# A nanobody against a death domain-containing protein from Flavobacteriaceae

Target sequence: MGRILFYLIVFILLGSCKQQASTEAVIEKAEEFFSVDSLPKPNEINDQALTILKEWQEFNGLETTFESLYRVANREDLELVIEDLIEKQKTLEASTYPTTFDKPQIKSRQKVFKTYILKTKGNLEYRSGTKASTIEMINAYNAFRNQFNVIVNSQLDTTLILSE

Starting nanobody: QLQLVESGGGLVQAGGSLRLSCTASGRSSIMGWFRQGPGKEREFVALIRVYLSDTYYADSVKGRFTISRDNAKNTLYLQMNSLKSEDTAVYYCAAGSSFSDDESDYDYWGKGTRVTVSS

Predicted structure:
């Protein structure tokens, strides 16, 4: 009879609506992604360091991938950037470091950055604390970038002393 | 398709200052300035990483020229101080994705703005 079939269809649609509402709520929460305009930007690398780093293609590849972080619009975009950062970091580790920057301090900063890349990957998988871990990753990258400044500034100070 | 429009070129006396502007229709990760003097090849002047703010300059302009960007207006600037006759050129805004002083790594170009430095 049409009423029994109608009630079954309505019940299926209501069940689908519950599933759909639950799915839409999850999708809406998953799609409500933080604005990249709210993310901090790393400090500048000074001219002396950039003169050396310009020739280090693997570092510039990592920089280019890191820049793409500021263009992500959703969780899926961030996942792609994180996976690419993992690969670019591996490529950097395997590269020939410029003599000036082949230092334990640089490699220590890289290990910290790698840690926060992996933390952000984990937070993306669990959909928890993703903005906070992204900011921590940016701070680690800033410390890595700043280590180049620290090294070249210490060499400049030595040069000025010796030129006396 | 990224469009770049330069402005601010003109005639200026040696020792003077001029500011060039470049308005972009979209975002790019690297923006830069190149110039072509009379009878010369086009040469690199300066670049900026738009999102990381790193700047890099040709030796001939270092200390005299400053590249900068206004994020709200999506506008690139070149502040040129202590101008010399050798700075006379058509100045081009360029955009690309590689940190490079090689013009072949830049995919988008403005039409240029002329700067003439008189003695």
């Amino acid at each position: 009879m049409g009423r029994i079939l109608f009630y079954l269809i309505v019940f299926i649609l209501l069940g689908s609506c519950k599933q759909q509402a639950s799915t839409e709520a999850v999708i809406e929460k998953a799609e409500e992604f933080f604005s990249v305009d709210s993310l901090p930007k790393p400090n500048e690398i000074n001219d002396q360091a950039l003169t050396i780093l310009k020739e280090w293609q693997e570092f510039n590849g990592l920089e280019t991938t890191f820049e793409s972080l500021y263009r992500v619009a959703n969780r899926e975009d961030l996942e792609l950037v994180i996976e690419d950062l993992i690969e670019k970091q591996k490529t950097l580790e395997a590269s020939t470091y410029p003599t000036t920057f082949d230092k334990p301090q640089i490699k220590s900063r890289q290990k910290v950055f790698k840690t926060y890349i992996l933390k952000t990957k984990g937070n993306l998988e669990y959909r928890s604390g993703t903005k906070a871990s992204t900011i921590e990753m940016i701070n680690a990258y800033n410390a890595f970038r700043n280590q180049f400044n620290v090294i070249v500034n210490s060499q400049l100070d030595t040069t000025l002393i010796l030129s006396e | 398709q990224l469009q770049l429009v330069e402005s601010g070129g003109g005639l200026v006396q040696a020792g003077g200052s001029l500011r060039l502007s470049c308005t972009a229709s979209g975002r790019s990760s690297i923006m830069g300035w190149f110039r072509q003097g009379p009878g010369k090849e086009r040469e690199f002047v300066a670049l900026i990483r738009v999102y990381l703010s790193d700047t890099y300059y040709a030796d001939s302009v270092k200390g005299r020229f400053t590249i900068s960007r206004d994020n709200a207006k999506n506008t690139l600037y070149l502040q040129m101080n202590s101008l010399k006759s050798e700075d006379t050129a058509v100045y081009y805004c360029a955009a690309g994705s590689s940190f490079s002083d090689d013009e072949s790594d830049y995919d988008y170009w403005g039409k240029g703005t002329r700067v003439t430095v008189s003695s």

The site is mostly helical. It includes the target's Asp47, Leu50, Thr51 and Lys54, a stretch from Asn60 to Arg71 that carries the acidic Glu63 and Glu67, and Arg145. A loop adds Lys41, Pro42, Glu44 and Ile45. Numbering is sequential along each chain and follows no antibody scheme.

All structures and binding outcomes here are computed, so they are plausible estimates and not measurements. Each round alters the parent, meaning the best design so far.

## Round 1: Arg49His and Asp101Trp

With Arg49His and Asp101Trp, the nanobody scores far below the parent. In the parent, Arg49 forms salt bridges with the target's Glu63 and Glu67 and a hydrogen bond with its Asn60, while the binder's Asp101 pairs with target Lys54.

Histidine is shorter and mostly neutral, and tryptophan is uncharged, so both sets of salt bridges are probably lost. The variant cannot be placed reliably on the target, and the cost cannot be divided between the two substitutions.

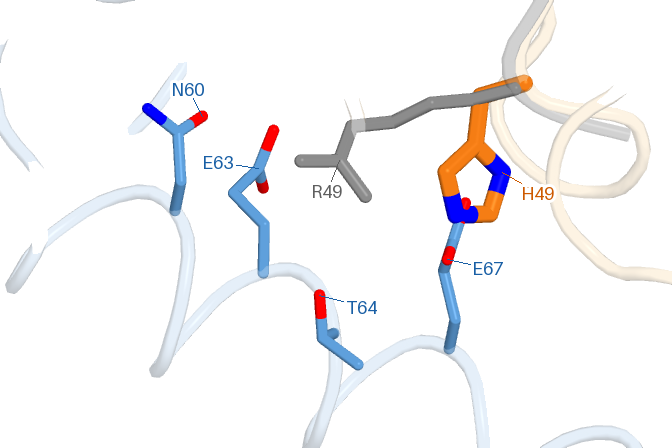
Arg49His laid onto the parent's pose, with the old side chain gray, the new one orange and target Asn60, Glu63, Thr64 and Glu67 blue. Throughout, dashed lines are the polar contacts of just the one model drawn; the text follows the consensus of the predictions, so the two can differ.

## Round 2: Ser29Lys

The Ser29Lys variant is predicted to bind more weakly than the parent. The binder's Ser29 only grazes target Glu67 and Arg71. Lysine might be repelled by that arginine, although the variant's position is too uncertain to tell.

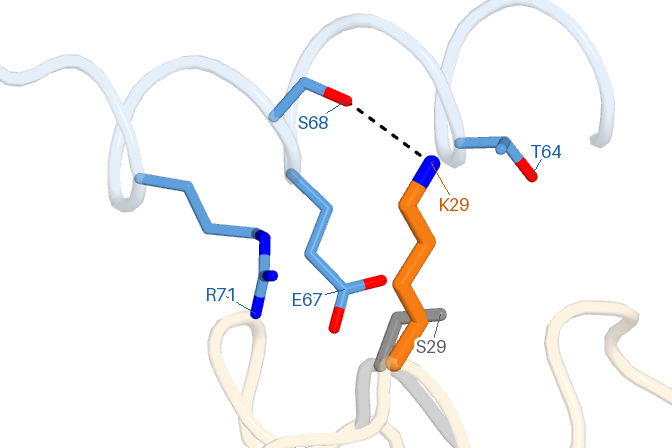
Ser29Lys beside target Thr64, Glu67, Ser68 and Arg71.

## Round 3: Ser29Asp and Phe99Asn

Together, Ser29Asp and Phe99Asn score below the parent. The binder's Phe99 normally rests against target Leu50 and Lys54, a surface that a small, polar asparagine would cover poorly. Aspartate at 29 would also bring negative charge near target Glu67. Either could be responsible, and no dependable pose settles the matter.

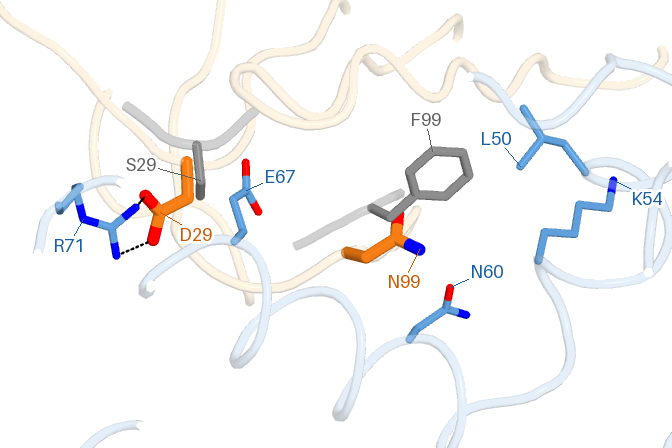
Phe99Asn and Ser29Asp with target Leu50, Lys54, Asn60, Glu67 and Arg71.

## Round 4: Leu52Phe

Leu52Phe scores about level with the parent and is not kept. The binder's Leu52 sits among target Pro42, Glu63, Phe66, Glu67 and Arg145. Phenylalanine retains these neighbours and reaches Tyr70 as well.

Elsewhere, binder Tyr56 gains contact with target Asp47 and Thr51, and binder Lys62 forms a salt bridge with that aspartate, while binder Asp54 leaves target Leu50. The pocket seems to accept a larger hydrophobic group without rewarding it.

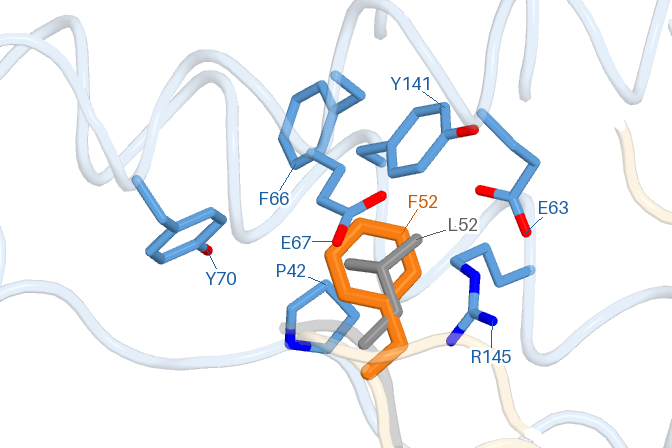
Leu52Phe among target Pro42, Glu63, Phe66, Glu67, Tyr70 and Arg145.

## Round 5: Leu52Asp and Asp101Glu

Predicted binding is far weaker with Leu52Asp and Asp101Glu. No reliable pose emerges. The substitution at 101 preserves the charge that pairs with target Lys54, whereas the one at 52 would put a charge against the nonpolar Pro42 and Phe66 of the target. The latter looks more damaging, but it is not tested alone.

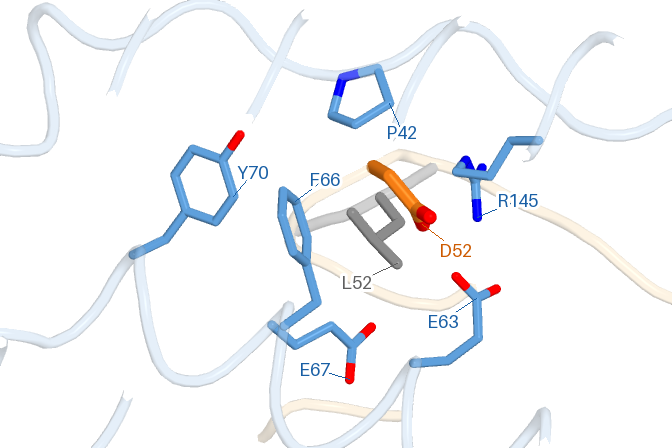
Leu52Asp laid onto the parent's pose, near target Pro42, Phe66, Glu67 and Arg145.

## Round 6: Asp54Gly and Tyr56Trp

The combination of Asp54Gly and Tyr56Trp scores below the parent. The binder's Asp54 makes a hydrogen bond to the backbone of target Ile45 and a salt bridge to Arg145, and glycine has no side chain for either. Tryptophan may also fit less well where binder Tyr56 meets target Lys54. The pose is uncertain, and the two effects remain entangled.

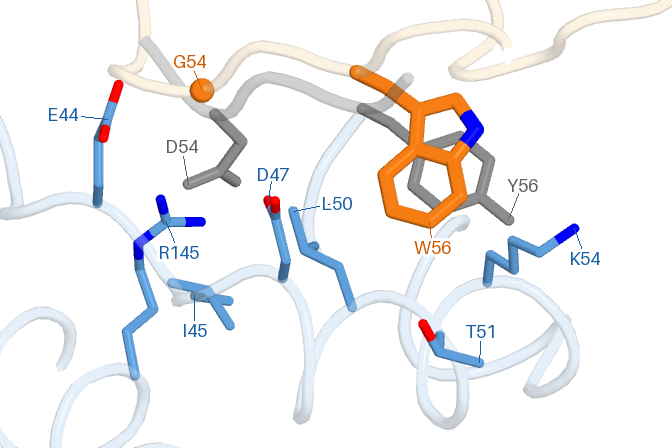
Asp54Gly and Tyr56Trp with target Ile45, Leu50, Lys54 and Arg145.

## Round 7: Phe99Glu

Phe99Glu falls far below the parent. A glutamate near target Lys54 might seem to offer a salt bridge, but the variant finds no convincing placement. Presumably the ring's contact with target Leu50 and the hydrocarbon stem of Lys54 is worth more than a possible charge pair.

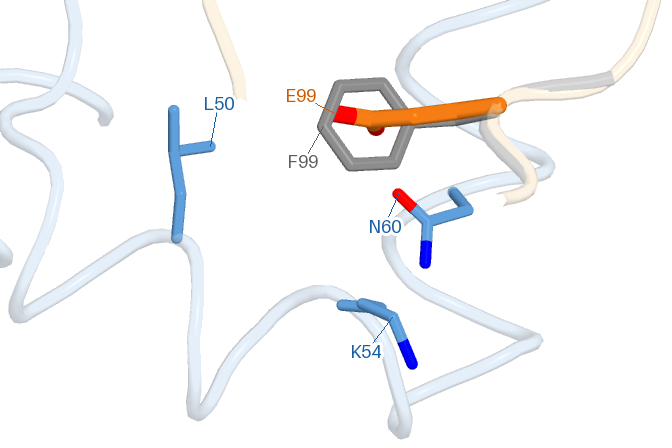
Phe99Glu laid onto the parent's pose, with target Leu50, Lys54 and Asn60.

## Round 8: Leu52His

With Leu52His, the nanobody is predicted to bind far more weakly. Its new contacts cannot be read with confidence. Since phenylalanine is tolerated here, size is an unlikely cause. More probably, the polar imidazole suits the target's Pro42 and Phe66 poorly.

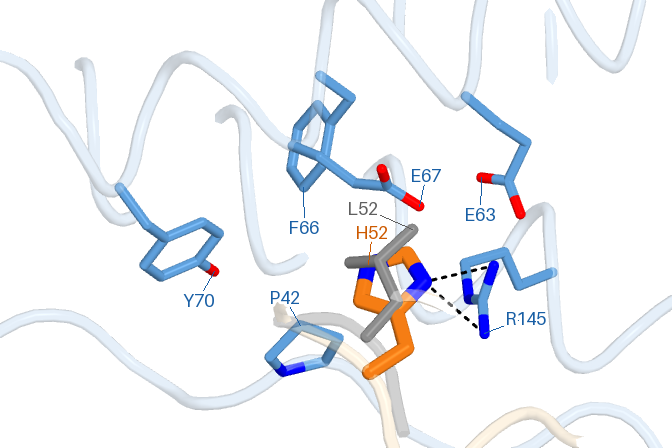
Leu52His among target Pro42, Glu63, Phe66, Glu67, Tyr70 and Arg145.

## Round 9: Asp54Glu

Asp54Glu scores below the parent. The charge is unchanged, yet the pose becomes uncertain. One extra methylene may carry the carboxylate past the point where it can meet both the Ile45 backbone and Arg145 of the target. Even a conservative substitution can upset a precise geometry.

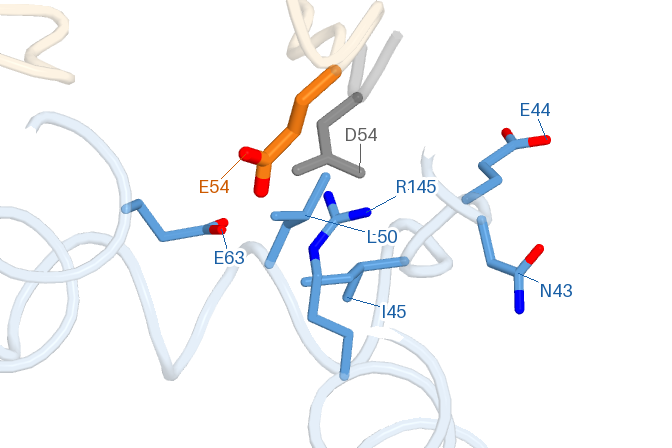
Asp54Glu near target Glu44, Ile45, Leu50, Glu63 and Arg145.

## Round 10: Tyr51Leu

Tyr51Leu gives far weaker predicted binding. The binder's Tyr51 lies against target Glu67, Tyr70 and Arg71. Leucine is hydrophobic but lacks the broad, flat face that probably fits there. Without a trustworthy pose, this remains an inference.

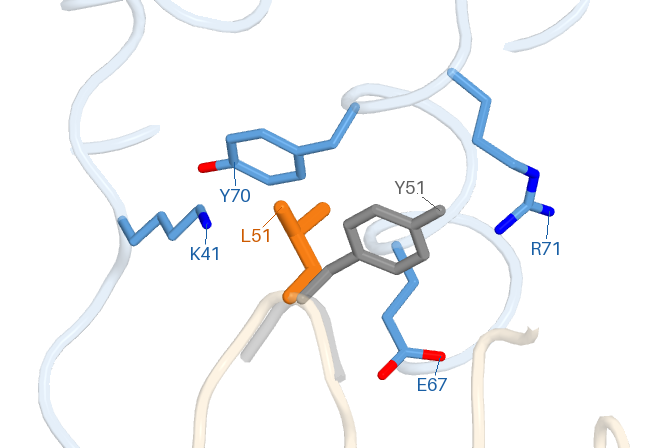
Tyr51Leu laid onto the parent's pose, with target Lys41, Glu67, Tyr70 and Arg71.

## Round 11: Phe99Tyr

The Phe99Tyr variant comes in below the parent. Only a hydroxyl is added, but the placement is no longer reliable. That group may be crowded, or costly to strip of water, near target Leu50. Every replacement tried at 99 is more polar than phenylalanine, which suggests a preference for a nonpolar ring.

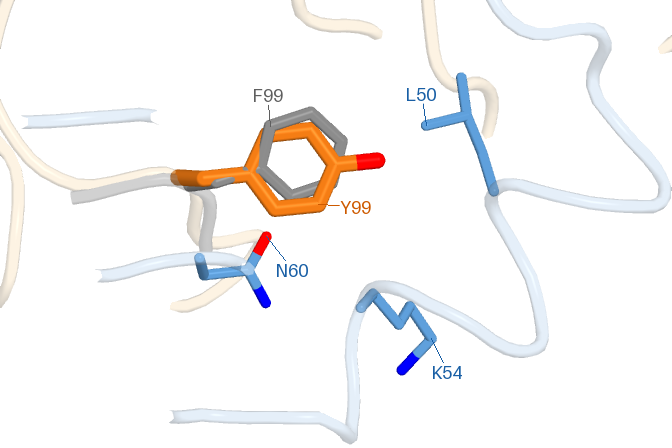
Phe99Tyr beside target Leu50, Lys54 and Asn60.

## Round 12: Arg49Thr and Asp54Glu

Pairing Arg49Thr with Asp54Glu puts the design far below the parent. The pose is unresolved. Asp54Glu is already unfavorable alone, and threonine probably adds to the damage by removing the salt bridges to target Glu63 and Glu67.

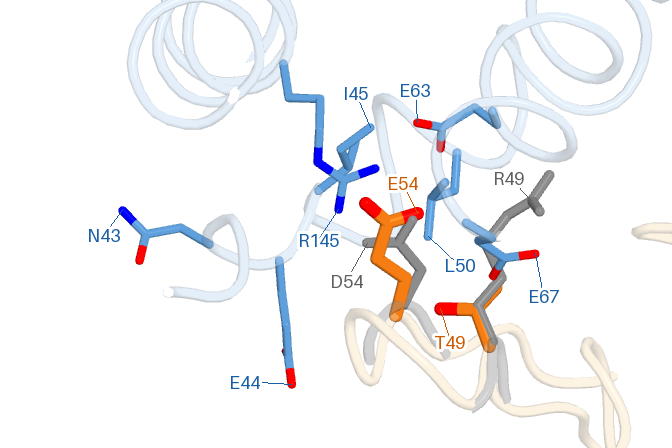
Asp54Glu and Arg49Thr laid onto the parent's pose, with target Ile45, Glu63, Glu67 and Arg145.

## Round 13: Arg27Asp

Arg27Asp scores above the parent and is carried forward. The binder's Arg27 has no stable contact with the target, whereas aspartate just brushes target Arg71. Binder Asp54 also loses its contact with target Leu50.

So light a touch explains little. Replacing a positive charge with a negative one near Arg71 may help through longer-range attraction.

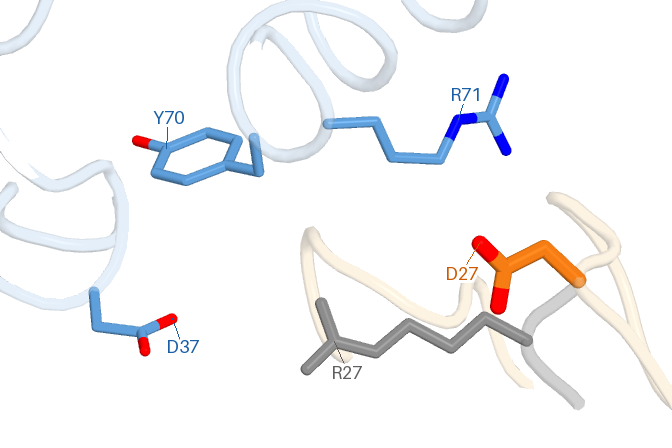
Arg27Asp with target Asp37, Tyr70 and Arg71.

## Round 14: Val50Tyr

Val50Tyr leaves predicted binding essentially unchanged, so valine stays. Binder Val50 scarcely reaches target Glu67. With tyrosine, a backbone hydrogen bond forms to that glutamate, and binder Asp54 regains target Leu50. The ring itself finds no evident partner, which may be why it brings no benefit.

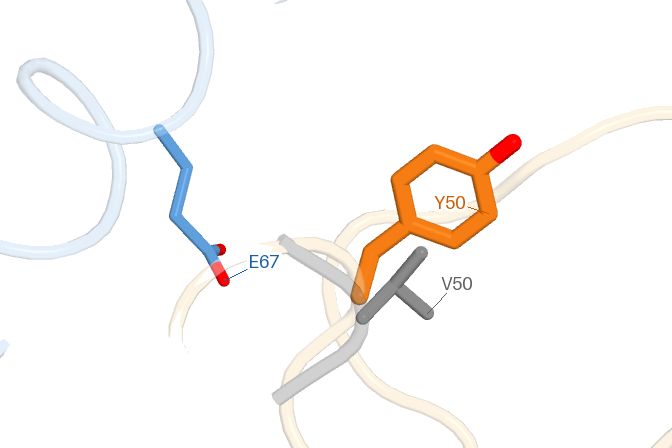
Val50Tyr beside target Glu67.

## Round 15: Arg49Gln

Arg49Gln scores far below the parent. No credible pose is found. Glutamine can still donate hydrogen bonds, but it cannot form salt bridges with target Glu63 and Glu67. This substitution isolates position 49, and together with rounds 1 and 12 it suggests that arginine's charge and reach are central.

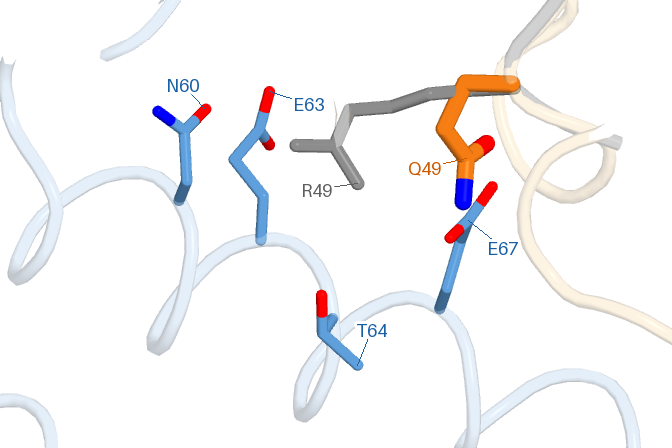
Arg49Gln laid onto the parent's pose, with target Asn60, Glu63, Thr64 and Glu67.

## Round 16: Ser29Phe

The Ser29Phe variant is predicted to bind more tightly and becomes the parent. Serine only skims target Thr64, Glu67 and Arg71, while phenylalanine settles against all of them and Ser68. The ring appears to fill unused space along the helix. The earlier lysine and aspartate variants are consistent with a spot that prefers nonpolar bulk to charge.

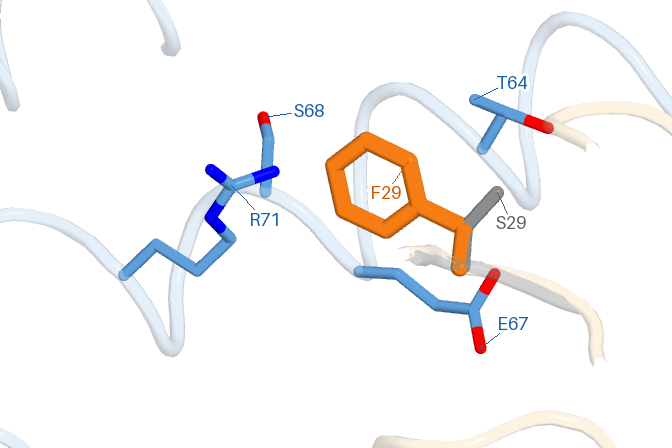
Ser29Phe beside target Thr64, Glu67, Ser68 and Arg71.

## Round 17: Tyr51Trp

Tyr51Trp drops far below the parent. Tryptophan still lies against target Glu67, Tyr70 and Arg71, but the backbone hydrogen bond shifts from target Lys41 to Glu67. That glutamate also gains a backbone hydrogen bond with binder Val50 and loses its packing with binder Arg49.

The larger ring may disturb its neighbours, though these modest changes do not explain so large a loss.

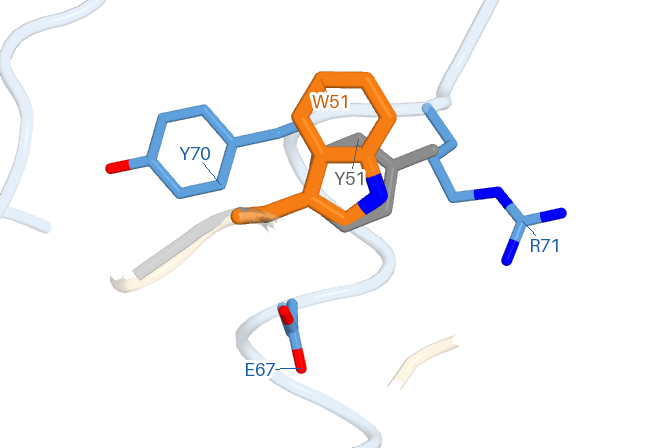
Tyr51Trp with target Glu67, Tyr70 and Arg71.

## Round 18: Ser28Thr and Thr55Lys

Ser28Thr and Thr55Lys together score above the parent, and both are kept. Binder position 28 makes no lasting target contact before or after. At 55, a threonine that hardly meets target Leu50 gives way to a lysine that forms a salt bridge with Glu44. Binder Ser53 now rests on that glutamate too, and binder Asp54 returns to target Leu50.

The new salt bridge is a plausible explanation, but neither substitution is tested alone.

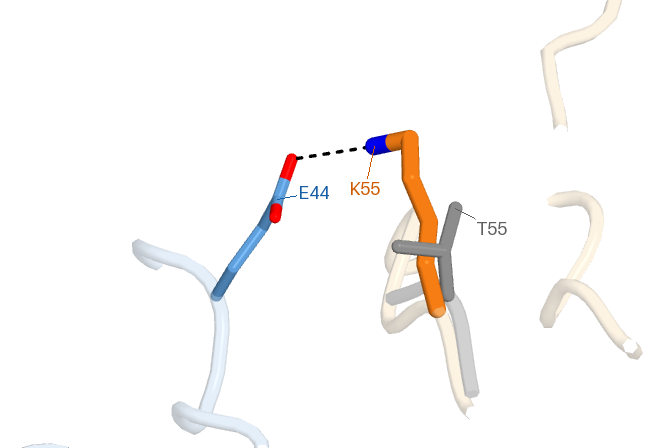
Thr55Lys beside target Glu44.

## The final design

The best design carries Arg27Asp, Ser28Thr, Ser29Phe and Thr55Lys. It scores far above the starting nanobody, and its interface is predicted with confidence.

Final sequence: QLQLVESGGGLVQAGGSLRLSCTASGDTFIMGWFRQGPGKEREFVALIRVYLSDKYYADSVKGRFTISRDNAKNTLYLQMNSLKSEDTAVYYCAAGSSFSDDESDYDYWGKGTRVTVSS

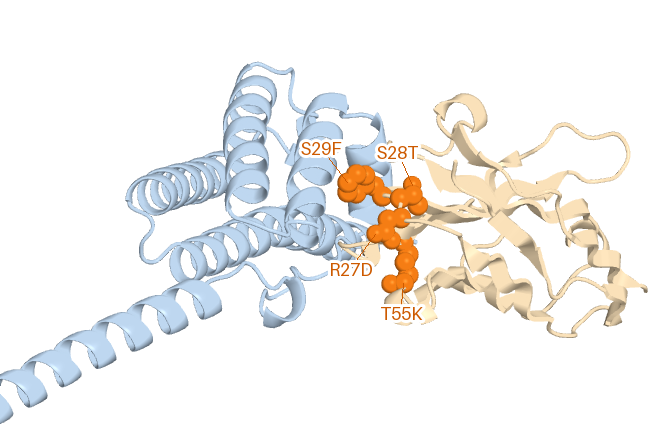
The final complex, with the target pale blue, the binder pale orange and the substituted side chains as orange spheres.

## What this target wants

The predictions favor preserving the binder's core contacts. Arg49 supplies a long, positive side chain for target Glu63 and Glu67. Tyr51 fits against target Tyr70 and Arg71 better than leucine or tryptophan does. Position 52 needs a hydrophobic group, leucine or phenylalanine, beside target Pro42 and Phe66. The short Asp54 suits target Ile45 and Arg145, and Phe99 covers target Leu50 and Lys54. Binder Tyr56 and Asp101 also meet that lysine, though their separate importance is untested.

Predicted gains come at the edges: an aromatic ring at 29, a negative charge at 27 and possibly a lysine at 55. The predictions argue against neutralizing 49, adding polarity at 52 or 99, resizing 51, lengthening 54 or putting lysine at 29.